Client: My target is the RNA-binding protein MIP6 from Saccharomyces cerevisiae, or one domain of it: GPLGSMKTILVKNLPSDTTQEEVLDYFSTIGPIKSVFISEKQANTPHKAFVTYKNEEESKKAQKCLNKTIFKNHTIWVGPGK

My starting minibinder is: SAESRRIFRRAAAELRRFVRKLVRNGIRRRFIIRLARHLLEDRDLSPAQRRRLIRLARRLVREFWAELRAAGLKVEGAEDDEAED

Modelled complex:
């Protein structure tokens, strides 16, 4: 589709104490990760992360497999960055 | 105010790191700007500050691509970013 062809996914609703290592561990189960960027904590809002996979195929698989799964007792949202 | 300026400077610094990382990963300018909006959406920023930060993000994309070209590096998607405005 016109918006789904990207190697970077957006992850929302991460607990505020989420570390880069925790994100790497969870999302690397899909495939090789090129980088992770975790947003700075904001008052009264959950964290976001931006995970870039080596290949677009892994990005698509992560969206299908990890969206709305439980991470550190939170239901996380995994989707395209659109 | 002093607090508003601090919030803006923190957001700008974070945005700089964010854009650099995505440019280095070959992400197209259009997507970088969309992701930057998501990065900033929950920040205590005025509409004017948000517009300034998005203009900054566009400038940073151009700067970081120029850095890559000067260093002789080729990254997937580079030509698309130069054509986008």
């Amino acid at each position: 589709g016109p918006l789904g062809s990207m190697k970077t996914i957006l992850v929302k609703n991460l607990p505020s104490d989420t570390t880069q290592e925790e994100v790497l561990d969870y999302f690397s189960t899909i495939g090789p990760i090129k980088s992770v960027f975790i947003s700075e904590k904001q008052a009264n809002t959950p964290h976001k992360a931006f995970v870039t996979y080596k290949n677009e195929e892994e990005s698509k698989k992560a969206q299908k497999c990890l969206n709305k799964t439980i991470f550190k007792n939170h239901t996380i949202w995994v989707g395209p960055g659109k | 105010s002093a607090e508003s300026r601090r919030i803006f400077r923190r957001a700008a610094a974070e945005l700089r790191r964010f854009v650099r990382k995505l440019v280095r990963n070959g992400i197209r300018r259009r997507f970088i700007i969309r992701l930057a909006r998501h990065l900033l959406e929950d920040r205590d920023l005025s509409p004017a500050q948000r517009r300034r930060l998005i203009r900054l993000a566009r400038r940073l994309v151009r700067e970081f691509w120029a850095e890559l070209r000067a260093a002789g590096l080729k990254v997937e998607g580079a030509e698309d970013d130069e054509a986008e405005d």

Where does it sit?

Consultant: Every structure and binding verdict here is a prediction from a modeled interface, with nothing measured. The binder lies across the target's strands, over F37 and F50, with target lysines K34, K48 and K82 and the acidic loop residue E40 around them. The binder's helix 1 runs along the target from E40 to K34, while helix 2 and the following loop cover T8, L10, F50 and K48.

Client: Does the N25D variant show enhanced affinity over the starting design?

Consultant: Yes, predicted affinity is greatly enhanced, making it the current lead. In helix 1, D25 keeps the asparagine's hydrogen bonds to target K34 and S35 but stops touching T52, and binder K21 loses its hydrogen bond to the V36 backbone. No new contact explains the gain. A negative charge beside target K34 is the plausible reason.

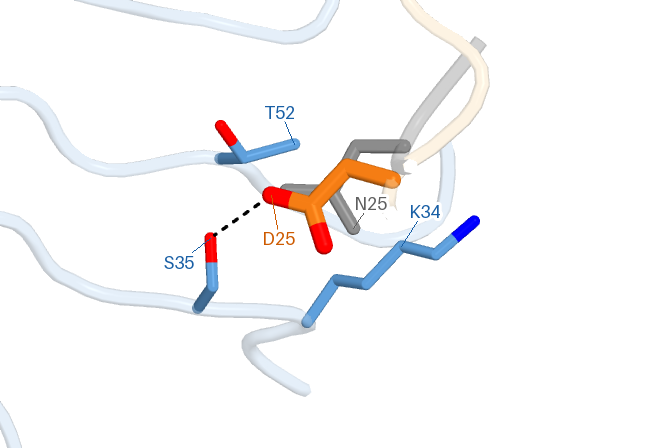
N25D beside target K34, S35 and T52, with the old side chain gray, the new one orange and target residues blue. Throughout, dashed lines are the polar contacts of just the one model drawn; the discussion ignores those that don't recur across predictions.

Client: I'm deciding whether to order R10A/E14R/L39R. Does it bind better or worse than the current lead?

Consultant: Much worse, by prediction, with no reliable bound structure. In helix 1, the binder gives up R10's salt bridge to target E40 and alters E14, which lies against F37. In helix 2, a charge replaces the leucine touching target F50. Any of these could be responsible.

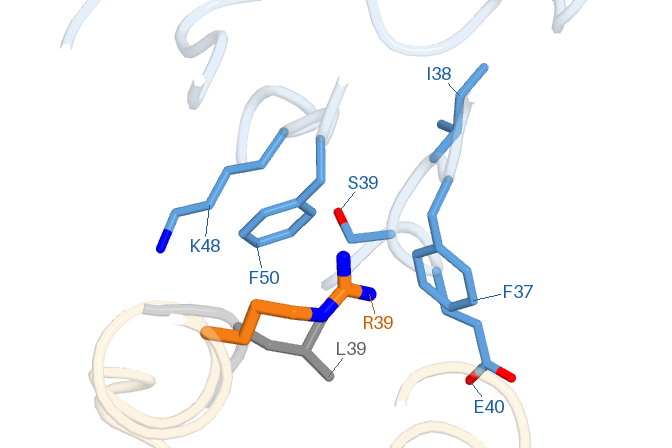
L39R laid onto the earlier design's pose, near target F37, S39, K48 and F50.

Client: Does R17W/K21W still hold onto the target as well?

Consultant: No, it is predicted to hold far less well, and its placement becomes uncertain. In the lead, R17 pairs with target E40 and K21 lies along S35, V36 and F37. Two bulky rings on helix 1 may not fit there, though I can't separate their effects.

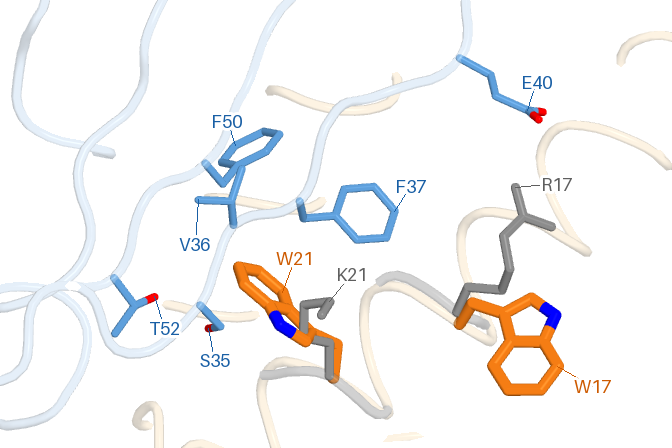
K21W and R17W with target S35, V36, F37 and E40.

Client: Is affinity enhanced with R28I?

Consultant: No, computed affinity is greatly diminished, and no dependable binding mode emerges. R28 sits in the loop between helices 1 and 2 without any stable target contact, so the contacts don't explain this. Perhaps a branched hydrophobic residue disturbs the loop.

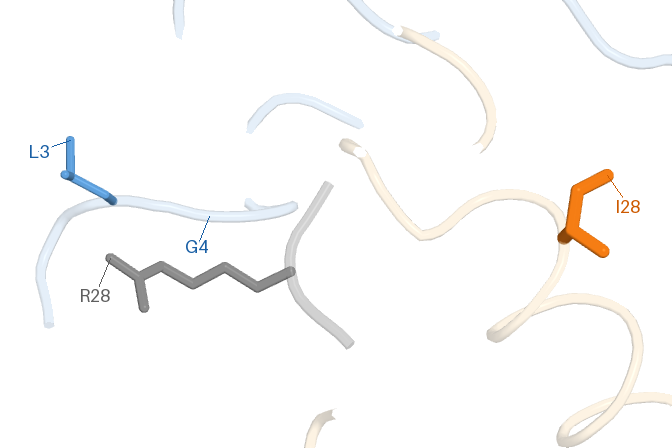
R28I laid onto the earlier design's pose, near target L3 and G4.

Client: Would I27R bind better or worse?

Consultant: Worse; predicted binding drops. I27, in that same loop, rests on target S5. Arginine instead lies against K7, bringing positive charge close to both K7 and K34. Repulsion probably outweighs a new salt bridge elsewhere, from binder R43 to target E40.

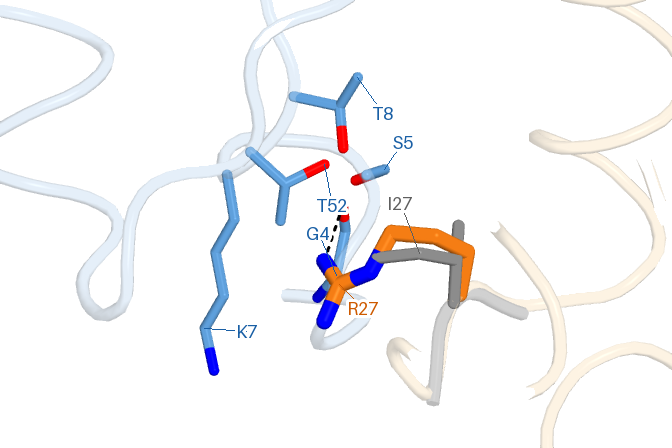
I27R near target S5, K7 and T52.

Client: Does R30D/L35M/L39F keep its hold?

Consultant: No, the modeled hold is far weaker, with no trustworthy placement. All are in helix 2. R30 has no lasting target contact, but L35 touches target T8, F50 and G81, and L39 touches S39 and F50. Reshaping both leucines may spoil the fit around F50, though the charge reversal could also matter.

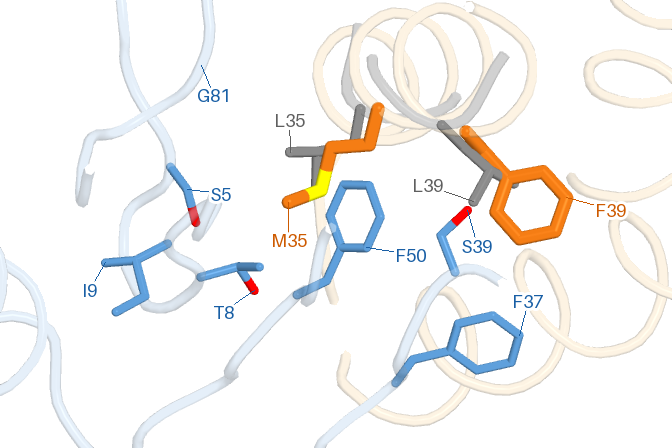
L35M and L39F with target T8, F37, S39, F50 and G81.

Client: Does R34E/D42E show enhanced affinity?

Consultant: No, predicted affinity falls steeply. R34 in helix 2 lies against target G81 and K82, whereas glutamate only grazes K82. In the following loop, E42 touches target K41 and K48 but lacks D42's salt bridge to K48 and its contact with T45. Either loss could matter; keeping a charge doesn't guarantee keeping its pairing.

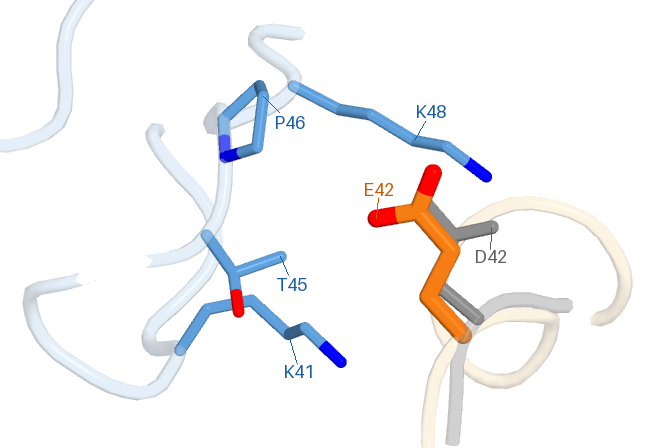
D42E among target K41, T45, P46 and K48.

Client: I'm considering ordering K21M. Better or worse?

Consultant: Neither; predicted binding is about the same, so the lead stays. Methionine keeps the lysine's contacts with target S35 and F37 and drops V36. That suggests this helix 1 position works through its long carbon chain and can spare the charge.

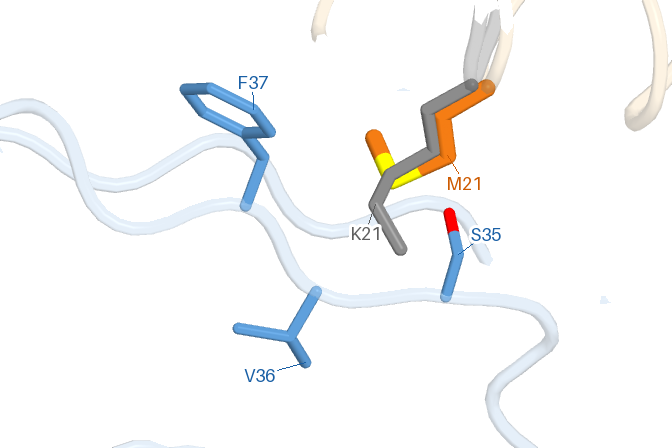
K21M beside target S35, V36 and F37.

Client: Does E14Q/D42N hold on as well as the lead?

Consultant: No, far less well in the prediction, which settles on no convincing complex. Both acids become amides. E14 hydrogen-bonds to the target's E40 backbone despite the nearby like charge, and D42 forms a salt bridge with K48. Losing that bridge is a plausible cause, but neither substitution is isolated.

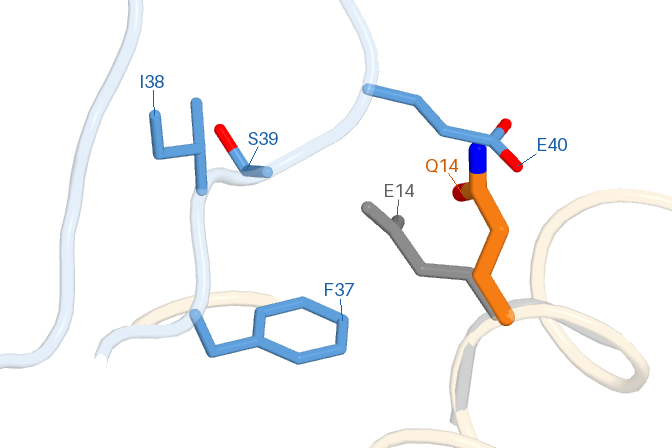
E14Q laid onto the earlier design's pose, near target F37, S39 and E40.

Client: Does R10W enhance affinity?

Consultant: No, expected affinity is sharply diminished, and the binder has no well-defined position. Tryptophan cannot replace R10's salt bridge to target E40. Since this is the only substitution, the position clearly matters, probably through that pairing, though the ring's bulk may contribute.

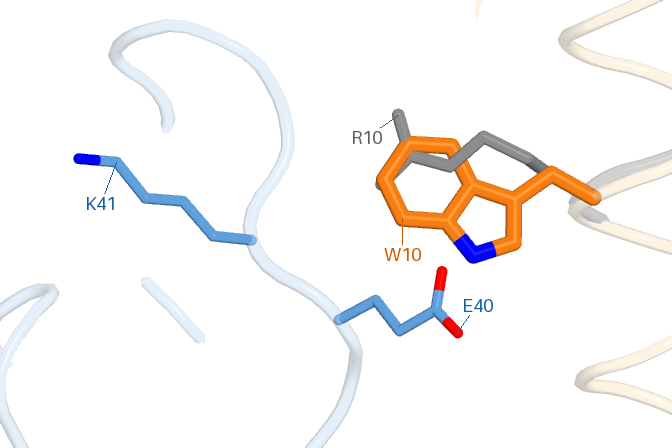
R10W laid onto the earlier design's pose, near target E40 and K41.

Client: And if I order F18H/K21R/L39Y, is binding better or worse?

Consultant: Predicted binding is much worse, without a credible docked structure. Binder F18 lies against target F37 and F50, and L39 also touches F50. Histidine and tyrosine bring polar groups to that hydrophobic patch, which may be costly. The effect of K21R, beside target F37, can't be separated out.

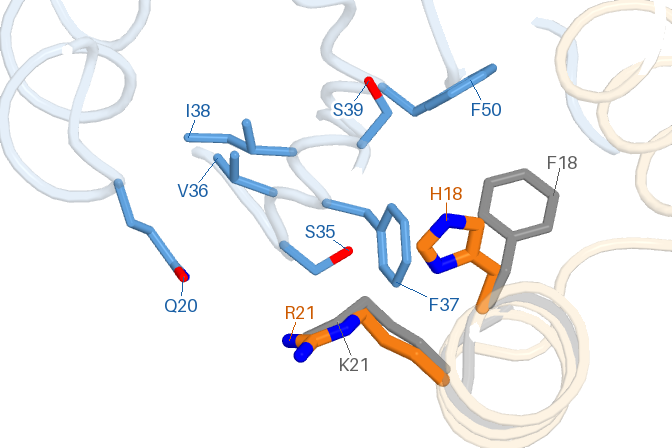
K21R and F18H laid onto the earlier design's pose, near target S35, V36, F37 and F50.

Client: Does H38Y still hold onto the target?

Consultant: Yes, about as well by prediction, so the lead is unchanged. In helix 2, tyrosine keeps the histidine's contacts with target L10 and F50 and the backbone hydrogen bond to K48. It loses G81 and the hydrogen bond to the K82 backbone, so the position seems fairly accommodating.

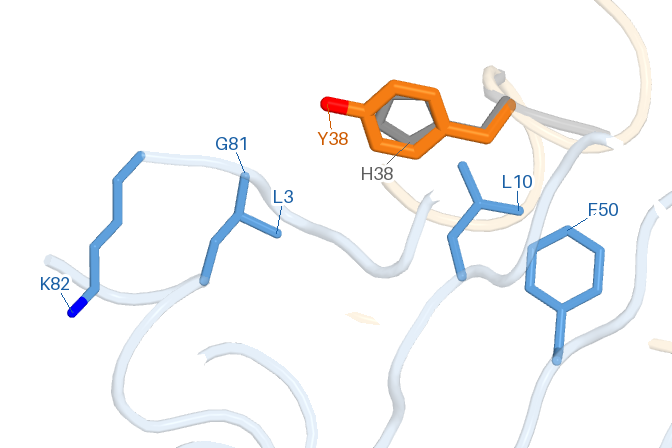
H38Y with target L10, F50, G81 and K82.

Client: Is affinity enhanced by L39K?

Consultant: No, modeled affinity is greatly diminished, and no reliable pose remains. The leucine rests on target S39 and F50. Lysine would put a positive charge against that aromatic ring and near target K48, so I infer that this site needs a nonpolar side chain.

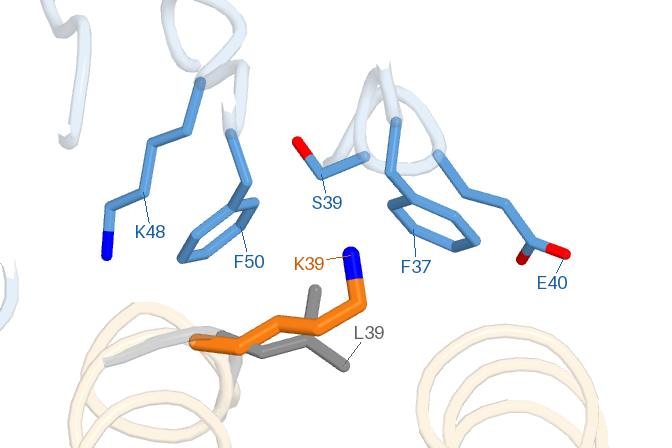
L39K laid onto the earlier design's pose, near target F37, S39, K48 and F50.

Client: Would R28G/L35F bind better or worse?

Consultant: Neither; it is predicted to be about level, and the lead stands. F35 keeps the leucine's contacts with target T8 and F50 but loses G81, while binder F31 gains target L3. G28, like the arginine, has no stable contact. Arginine thus seems dispensable there, and the R28I result may reflect something particular to isoleucine.

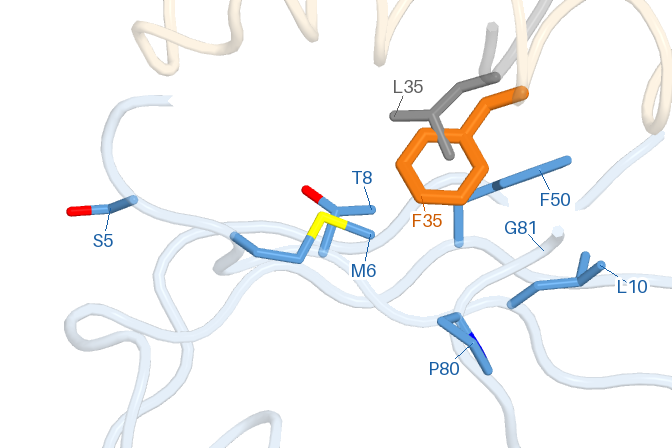
L35F near target T8, L10, F50 and G81.

Client: Does F31N/R37Y/H38D hold on as well?

Consultant: Yes, and even better in the prediction, so it becomes the current lead. All sit in helix 2. N31 keeps the phenylalanine's contact with target S5 but loses G4, and position 37 stays clear of the target. D38 preserves the histidine's contacts and also leans on K82, while binder L39 gains a backbone hydrogen bond to K48. An acid near those target lysines may help, but no substitution can take the credit alone.

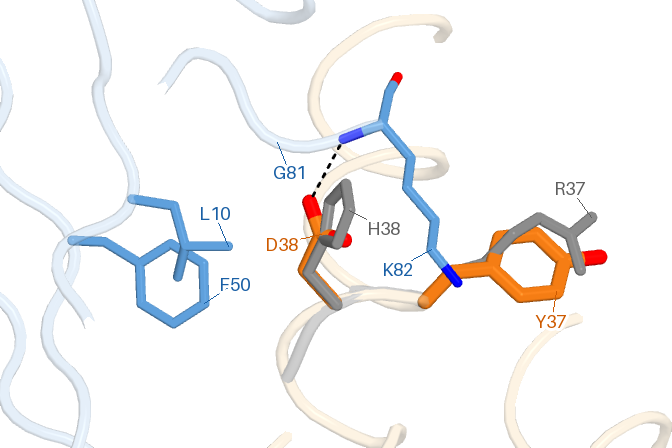
H38D and R37Y with target L10, F50, G81 and K82.

Client: Does E14T/R34M/L39I show enhanced affinity over that lead?

Consultant: No, predicted affinity is far lower, and the bound arrangement is uncertain. The substitutions disturb E14 on target F37 and E40, R34 on P2 and K82, and L39 on F50. Threonine and isoleucine branch close to the backbone and suit helices less well, which may contribute, but the cause is unresolved.

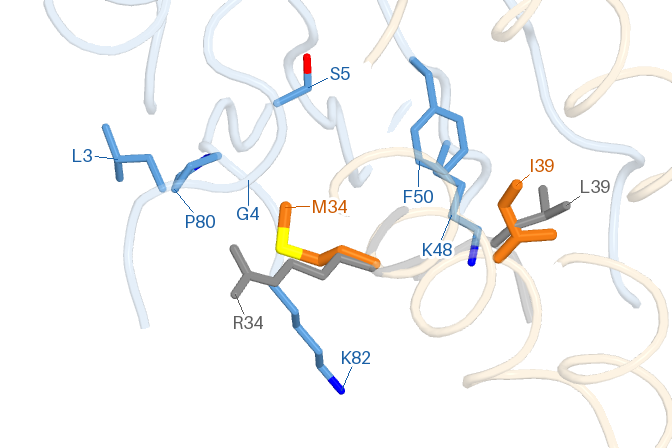
R34M and L39I laid onto the earlier design's pose, near target K48, F50 and K82.

Client: I'm weighing an order of R43W/E63Q. Better or worse?

Consultant: Neither; computed binding is comparable, so the lead remains. R43, in the loop after helix 2, touches target Q42 and sits near the like-charged K48. Tryptophan removes that charge and adds contact with E40. Perhaps offsetting this, binder R17 loses its salt bridge to E40, and L39 its hydrogen bond to K48. Position 63, in helix 3, makes no steady contact either way.

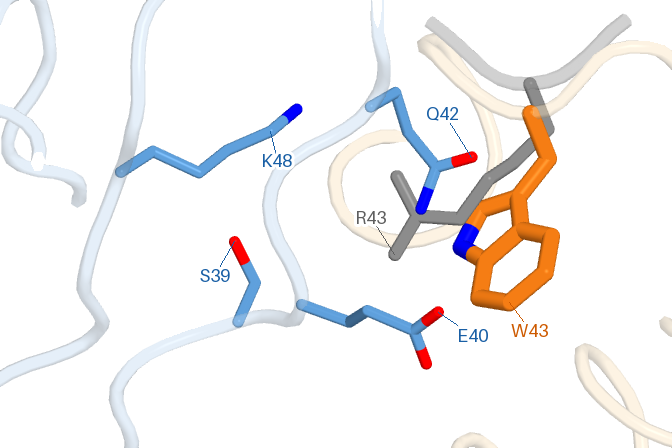
R43W near target E40, Q42 and K48.

Client: Does K21M/R43W still hold onto the target as well?

Consultant: Yes, and it is predicted to hold better, making it the current lead. M21 lies on target S35 and F37, and W43 on E40 and Q42. The same R17 and L39 bonds disappear, but binder N31 gains a hydrogen bond to the S5 backbone, and L39 reaches F37. Both substitutions appeared in neutral variants, though in different sequence contexts, so the gain may depend on combining them.

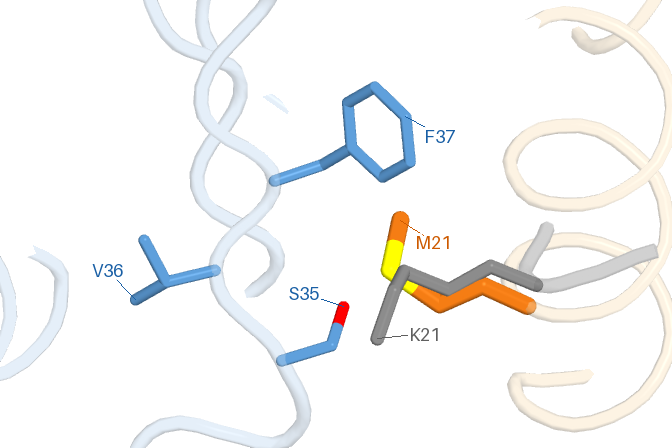
K21M with target S35, V36 and F37.

Client: Which design is best overall?

Consultant: That last one, K21M/N25D/F31N/R37Y/H38D/R43W relative to the start. It is predicted to bind far better than the original, with a confidently modeled interface. Its sequence is: SAESRRIFRRAAAELRRFVRMLVRDGIRRRNIIRLAYDLLEDWDLSPAQRRRLIRLARRLVREFWAELRAAGLKVEGAEDDEAED

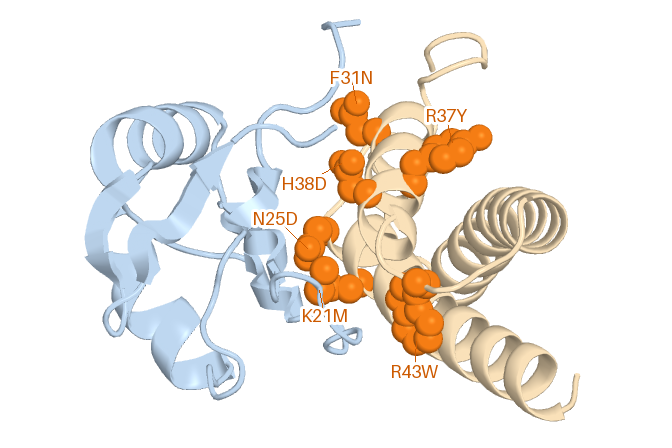
The final complex, with the target pale blue, the binder pale orange and the side chains that differ from the start as orange spheres.

Client: So what does this target want from a binder?

Consultant: The predictions favor hydrophobic cover for target F37 and F50, supplied by binder F18, M21, L35 and L39. Position 35 appears to accept phenylalanine. Every variant replacing L39 fares much worse, though only lysine is tested alone.

Around that patch, they favor complementary charges: binder D25 beside target K34, R10 paired with E40, D42 paired with K48, and possibly D38 near K82. The evidence is clearest for D25 and R10. Binder E14 and R34 are worth retaining, although they only change in combinations, and W43 suits the target's E40 and Q42 loop when M21 is present.

They disfavor positive charge at binder positions 27 and 39, near the target's lysines, along with tryptophan at 10 and isoleucine at 28, even though that last position has no steady contact with the target.